A binder at this site had to satisfy exposed backbone along the target's β-strands while fitting among hydrophobic side chains and nearby lysines. Backbone groups that give up water need new hydrogen-bond partners, and nonpolar surfaces need a complementary shape. The target was a DUF2000 domain-containing protein from Pseudomonadota, and the starting design was an 82-residue minibinder that presented a strand flanked by two helices.

Target sequence: MAIGFIANTASVLSLSIGKQHPEIIGKDINDSDGHNHHGITILPVPVLKGTAPLLHHLREQVRPYEHQVTVVDLIDTTRTTQTYMEYSKQMLSTPTEQLIFCGMALYGPKKLVNKFTGNLGLLR

Starting binder sequence: SQRAFWEQQLAQAQAQHEHLKKMRPADNRVVVVVFSPNASPEDQERGARARREFFEEADRRMDATIREYEAFIAELKELLRQ

This is the structural model for those sequences.
């Protein structure tokens, strides 16, 4: 599994989480020369590993809890399409059961996040 | 100026401290799960243990960071009082 694919997957998912939950981003910081540095995450962002069936199962397990846990998924379709329009059209013709997940991010209360991901290990 | 620099640092420290204290009671977590092929049971157990240790250390560091900001703020206030 290519490290570039892993890094990109985690990055894309994290961007969507950050947009939905800007409170994760801390305050800007100035250095000793007075230059501003934009805030970054104040929460750790561990990257865990899961198999394709596990990711599919996880997505279904989280579905009833989406009012308490934010879930962002990344579908394999984004890797085979060239534009957002092309991606959108292909998704419209694909039932959920046929989706193949490349990754998934969760944000929410510790208890719920652990419920769904507690047995998943850190990517090494 | 030196005083202006300390005033800027105090304002930034106070804002970040308040932000961290607001976030701490919620105790929310973010995780990112990426596709990975099957791994041996030993590898999966090592990863799961590493995950637990990662979050335990992160919690300790967050609590320590909040206390460090409190000390830093007190220090800056003392410097500005002189």
């Amino acid at each position: 599994m290519a490290i570039g694919f892993i890094a990109n997957t985690a990055s894309v998912l994290s961007l969507s989480i950050g947009k939905q939950h800007p409170e994760i981003i801390g305050k800007d910081i100035n250095d000793s020369d007075g230059h501003n540095h934009h805030g970054i995450t104040i929460l750790p962002v561990p990257v865990l590993k899961g198999t394709a069936p596990l990711l599919h199962h996880l997505r279904e397990q989280v579905r009833p809890y989406e009012h308490q846990v934010t879930v962002v998924d990344l579908i394999d379709t984004t890797r085979t399409t060239q534009t957002y329009m092309e991606y959108s059209k292909q998704m419209l013709s694909t039932p959920t059961e046929q989706l193949i997940f490349c990754g998934m991010a969760l944000y929410g209360p510790k208890k719920l996040v652990n419920k769904f991901t507690g047995n998943l290990g850190l990517l090494r | 100026s030196q005083r202006a620099f300390w005033e800027q640092q105090l304002a930034q420290a106070q804002a970040q401290h308040e932000h961290l204290k607001k976030m701490r009671p919620a105790d929310n977590r973010v995780v990112v799960v990426v596709f990975s092929p099957n791994a041996s049971p030993e590898d999966q157990e090592r990863g799961a243990r590493a995950r637990r240790e990662f979050f335990e250390e992160a919690d300790r560091r967050m609590d320590a960071t909040i206390r460090e900001y409190e000390a830093f703020i007190a220090e800056l206030k003392e410097l500005l009082r002189q």

All structures and outcomes described here were computed, not measured. Every substitution was made in the binder, each time on the running best.

## Design 1: P37V

With the starting design as the baseline, P37V sharply lowered predicted affinity. The loop proline had only grazed target M1 and T51, yet with valine no reliable complex was modelled. Such sparse contacts did not explain the loss, though proline may have held the loop in shape.

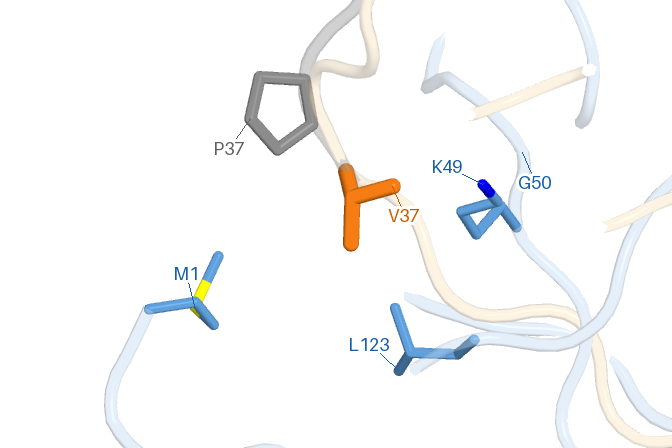
P37V near target M1, K49, G50 and L123, with the old side chain in gray, the new one in orange and target residues in blue. The close-ups each come from a single predicted structure, whose polar contacts are dashed; the discussion ignores those that don't recur across predictions.

## Design 2: F35L

Carrying F35L, the binder was predicted to bind more strongly, and it became the running best. At the end of the binder's strand, leucine kept phenylalanine's contacts with target M1, T51, A52 and C102 but lost the backbone hydrogen bond to C102. A smaller aliphatic group may have fitted more comfortably, although the contacts showed no evident gain.

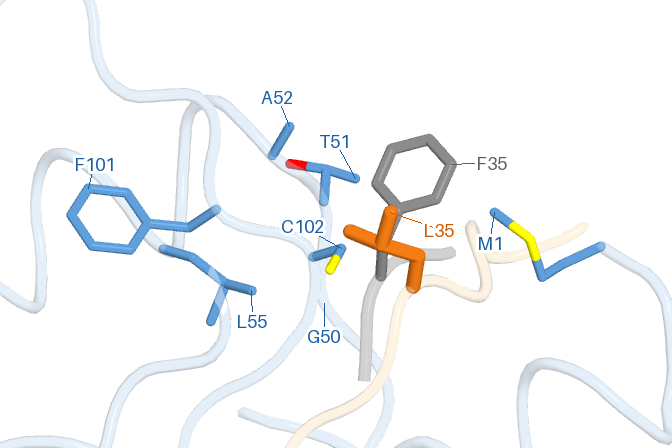
F35L beside target M1, T51, A52 and C102.

## Design 3: M23L, D27M, N38L

The model indicated that M23L, D27M and N38L together greatly weakened the interface. In the first helix, L23 kept target I42 and L43 but lost E23. In the loops, M27 gave up the backbone hydrogen bond to target K110, while L38 traded a hydrogen bond to target K49 for backbone bonding with G50 and packing against T51. The damage could not be assigned to any single substitution.

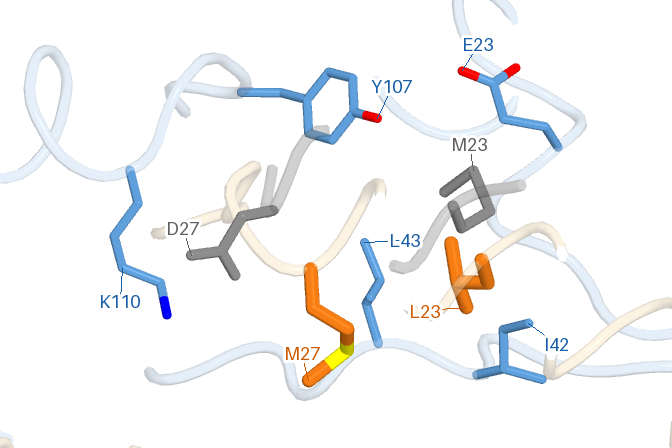
M23L and D27M with target E23, I42, L43 and K110.

## Design 4: V33I

Introducing V33I was expected to leave binding about the same, and it was not kept. Like valine, isoleucine sat against target L48, L55 and L120 and bonded to the M104 backbone. Both residues are β-branched and suit a strand, and the extra carbon found no new partner.

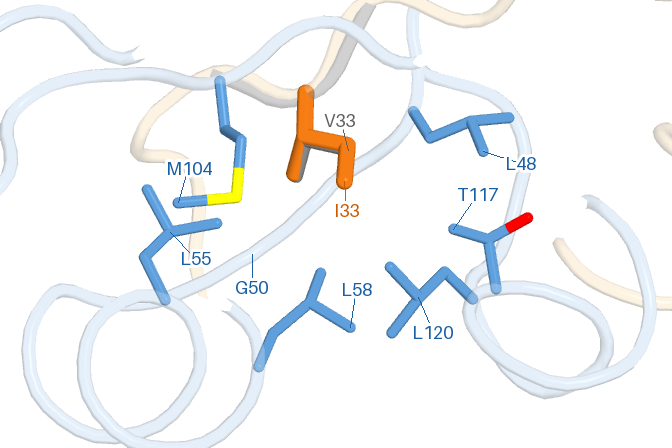
V33I among target L48, L55, M104 and L120.

## Design 5: M23I

Against the running best, M23I lowered predicted affinity. Isoleucine still touched target E23, I42 and L43, but binder Q16 lost its hydrogen bond and packing with target K27. A new salt bridge from binder D59 to target K110 evidently did not compensate. Replacing flexible methionine with a branched side chain may have shifted the first helix.

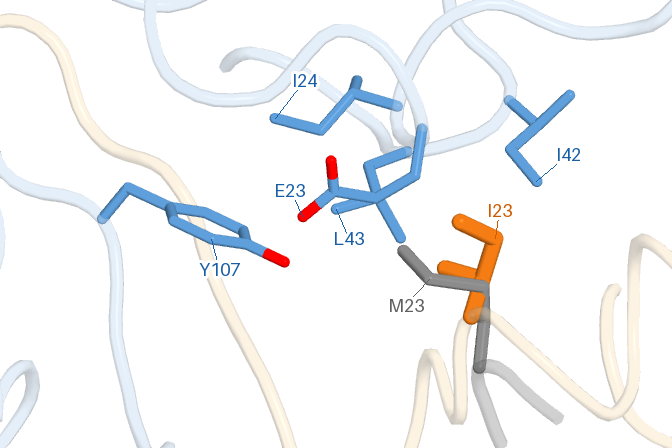
M23I near target E23, I42 and L43.

## Design 6: M23L, V31G, P37F

With M23L, V31G and P37F, the binder was predicted to be far weaker, and no dependable bound structure emerged. Glycine removed a strand side chain that had rested on target L48, V113 and T117. However, the helix methionine and loop proline were replaced too, so the cause remained unresolved.

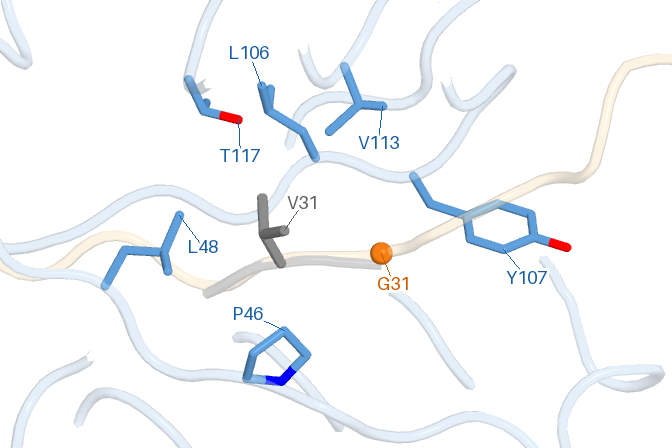
V31G near target L48, L106, V113 and T117.

## Design 7: R29E, L35A, S36E

In the model, R29E, L35A and S36E weakened the interface severely. E29 removed a like-charge pairing with target K110 while keeping arginine's other contacts. A35 lost target M1 but regained the C102 backbone bond. E36 kept serine's contacts with target K49 and G50 and added L123, yet formed no salt bridge. These mixed changes did not account for so large a drop.

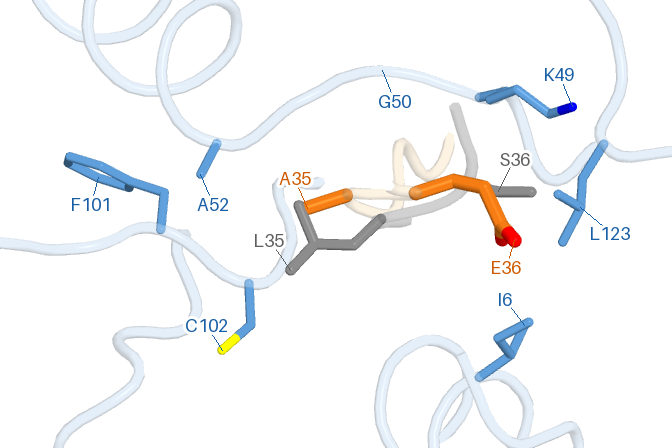
L35A and S36E near target K49, G50, A52, C102 and L123.

## Design 8: N28H, V32L, L35P

Introducing N28H, V32L and L35P was predicted to raise binding, and all three strand substitutions were carried forward. H28 stayed against target Y107 but lost asparagine's hydrogen bond to it and the contact with G108. L32 kept its backbone bonds and target A10, exchanging L13 for V45, V47 and A105. P35 retained target T51 and C102 and swapped M1 and A52 for L55. Broader hydrophobic packing by L32 was a plausible contributor, but no substitution was tested alone.

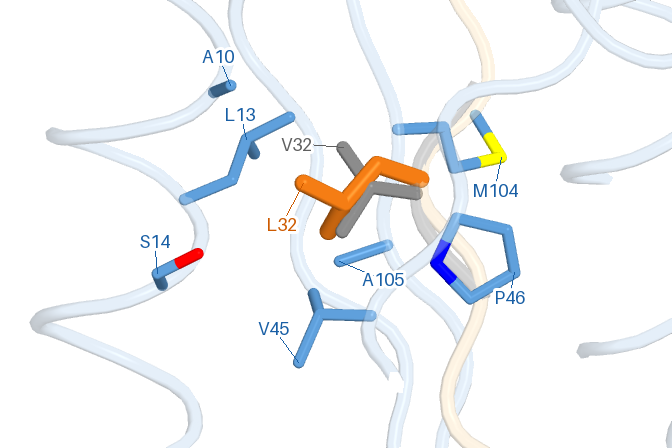
V32L among target A10, L13, V45 and A105.

## Design 9: V33Y, G47H, A50W

Relative to the running best, V33Y, G47H and A50W greatly lowered computed affinity. Y33 reached further than valine, adding packing on target L58, M104 and T117. In the second helix, H47 met target K49 but lost glycine's backbone bond to L122. W50 found no stable partner where alanine had brushed target L122. The added bulk may have crowded the interface, though the individual effects were unknown.

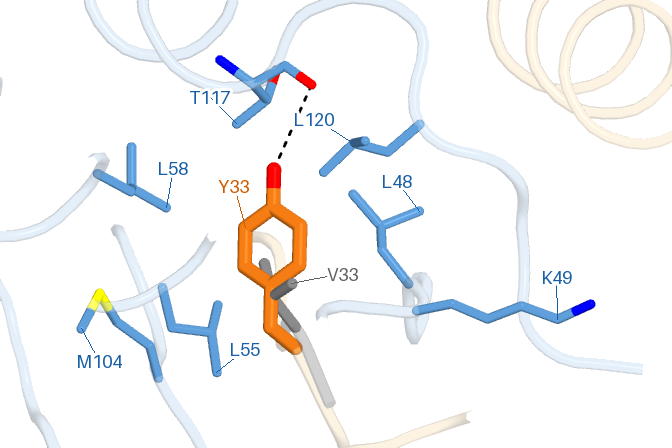
V33Y among target L48, L55, L58, M104, T117 and L120.

## Design 10: R51Q

Carrying R51Q, the binder was modelled as stronger, and it became the running best. In the second helix, arginine had hydrogen-bonded to target N114 and T117. Glutamine kept the packing on target L48 and bonded instead to the backbone of T117, G118 and L120. Binder A48 and A50 also settled against target N119 and L122, respectively. A shorter, neutral amide probably suited the exposed backbone where this target helix ran into a loop.

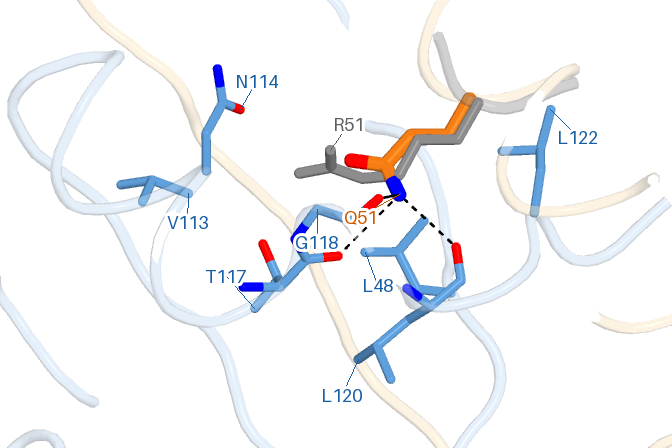
R51Q beside target L48, N114, T117, G118 and L120.

## Design 11: V30I

The model suggested that V30I left the interface essentially intact, and valine was retained. On the binder's strand, isoleucine kept target L43, V45 and Y107 and also reached I17. That extra hydrophobic contact brought no clear benefit.

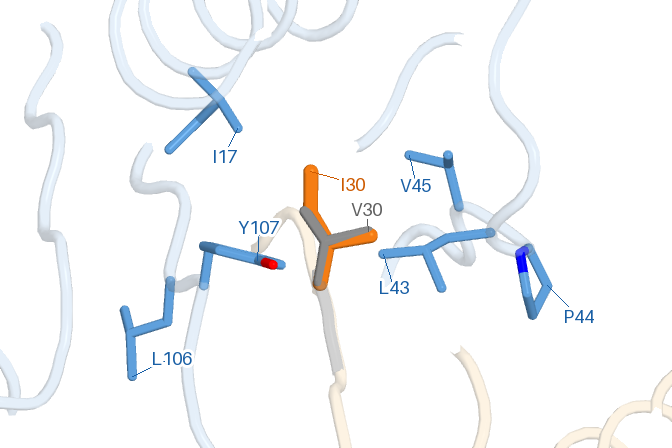
V30I near target I17, L43, V45 and Y107.

## Design 12: R29V

Introducing R29V was predicted to lower binding substantially. Valine kept the backbone bond to target G108 and the packing on K110 and V113, and it removed the like-charge pairing. Nearby, however, binder V30 lost target L43 and Y107, and binder M23 also lost Y107, while binder D27 and H28 gained contacts. Arginine may have helped position this end of the strand, which would fit its replacement by glutamate in design 7 as well.

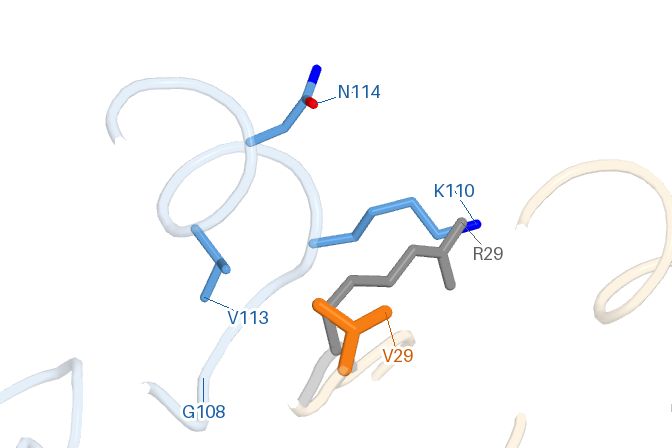
R29V beside target G108, K110, V113 and N114.

## Design 13: F54R

With the running best as the baseline, F54R lowered predicted affinity. From the second helix, phenylalanine had covered target P44 and P46, whereas arginine touched only P46. The salt bridge between binder D59 and target K110 also disappeared. A flat aromatic ring probably matched the nonpolar proline rings better than a flexible, charged chain.

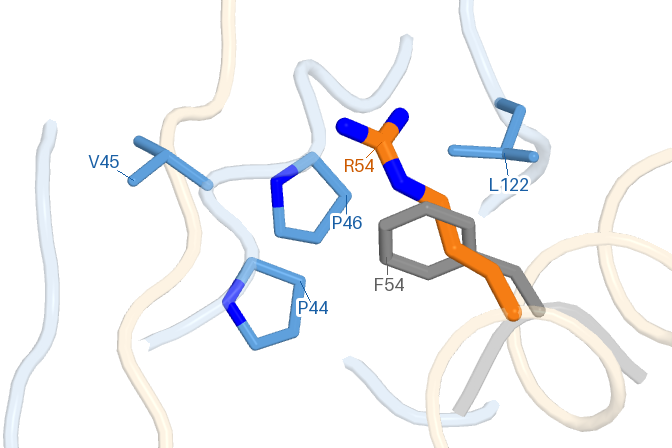
F54R near target P44, V45 and P46.

## Design 14: L32M

With L32M, the binder was predicted to be about as strong as the running best, so leucine stayed. Methionine preserved the backbone bonds and the packing on target V45, V47 and A105, while trading A10 for L13 and S14. This pocket appeared to accept either hydrophobic shape.

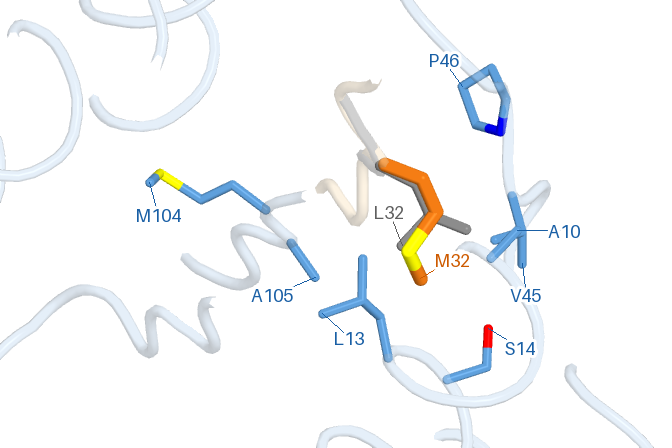
L32M among target A10, L13, S14, V45 and A105.

## Design 15: M23I, N38P, Q51N

According to the model, M23I, N38P and Q51N greatly weakened the interface. I23 lost target I24, L43 and Y107, and P38 replaced the hydrogen bond to target K49 with packing on T51. N51 reproduced glutamine's contacts despite its shorter reach. M23I had been unfavorable alone and probably contributed, but the other two could not be judged separately.

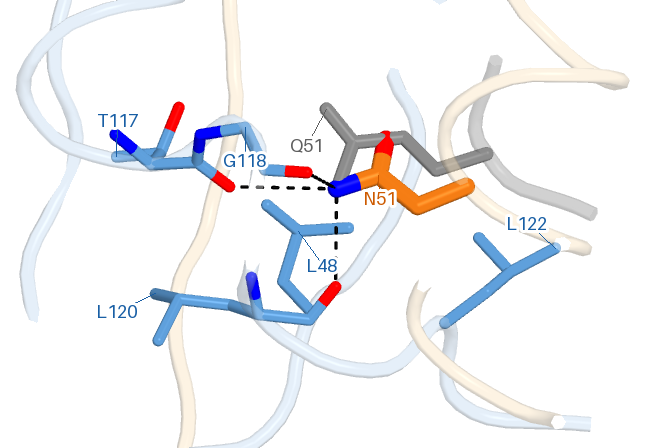
Q51N beside target L48, T117, G118 and L120.

## Design 16: Q44M

Introducing Q44M was expected to leave binding unchanged, and it was not adopted. Glutamine in the second helix had only skimmed target N119 and G121, and methionine added just a glancing contact with L120. The position seemed too peripheral for greater hydrophobicity to matter.

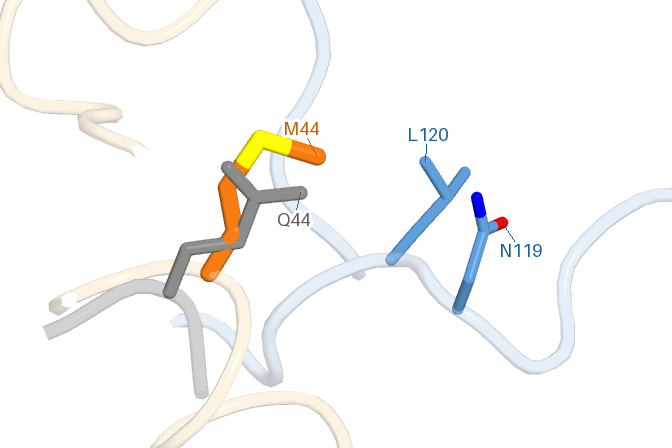
Q44M near target N119 and L120.

## Design 17: N38I

Compared with the running best, N38I kept predicted affinity near baseline, and asparagine remained. Isoleucine exchanged the loop's hydrogen bond to target K49 for packing on T51, while binder V34 gained target T9. The hydrogen bond therefore appeared replaceable.

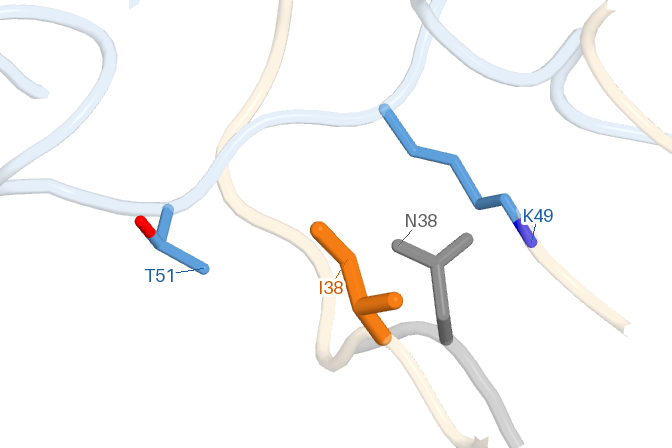
N38I beside target K49 and T51.

## Design 18: V31S

Carrying V31S, the binder was predicted to be weaker and was set aside. Serine kept the backbone bond to target L106 and added a hydrogen bond to T117, but lost L48 and V113. Binder V30 also lost target V45. The new polar bond probably could not repay the lost hydrophobic packing.

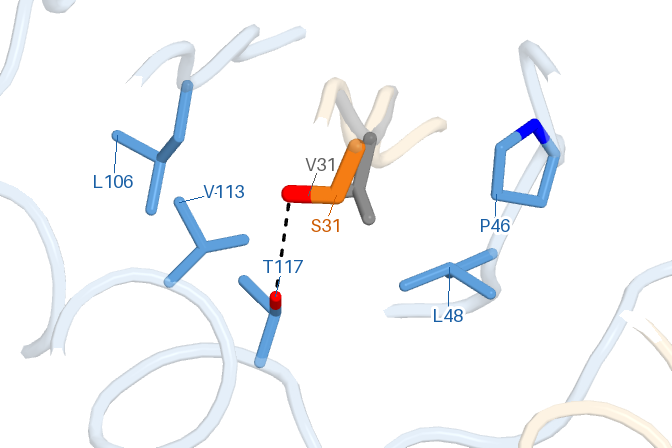
V31S among target L48, L106, V113 and T117.

## The final design

The best binder overall was design 10, which carried N28H, V32L, F35P (by way of leucine) and R51Q. Its predicted binding was far better than that of the start, and its interface was modelled with confidence.

Final binder sequence: SQRAFWEQQLAQAQAQHEHLKKMRPADHRVVLVVPSPNASPEDQERGARAQREFFEEADRRMDATIREYEAFIAELKELLRQ

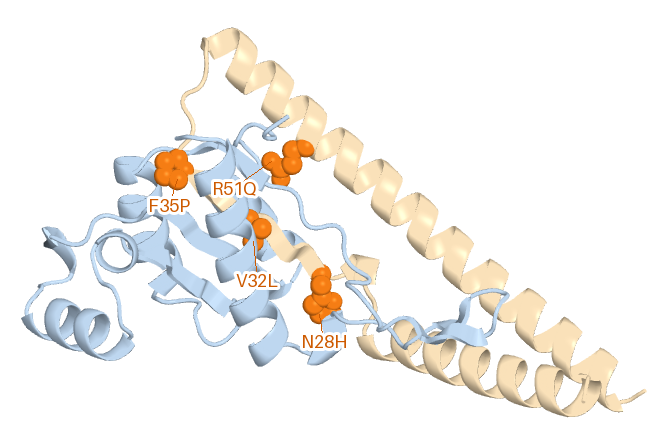
The whole final complex, with the target in pale blue, the binder in pale orange and side chains that differ from the start as orange spheres.

## What the target wanted

The predictions favored a binder strand paired on both sides, with the target backbone from P46 to G50 and from M104 to G108. Its core called for moderate hydrophobic side chains: valine or isoleucine at binder positions 30 and 33, valine at 31, and leucine or methionine at 32. At binder position 35, leucine outperformed phenylalanine, and proline worked as part of a combination.

Around that strand, the predictions favored binder M23 against target I42 and L43, aromatic F54 over target P44 and P46, and neutral Q51 bonding to the target backbone from T117 to L120. Binder R29 and P37 were best retained, for reasons their own contacts did not reveal, while positions 38 and 44 each tolerated a hydrophobic replacement.

The changes to avoid were isoleucine at binder position 23, valine at 29 or 37, a small polar residue at 31 and a positive charge at 54. Bulky residues at 33, 47 and 50 were disfavored together. Neither an added contact nor the removal of a like-charge pairing was enough to ensure better predicted binding.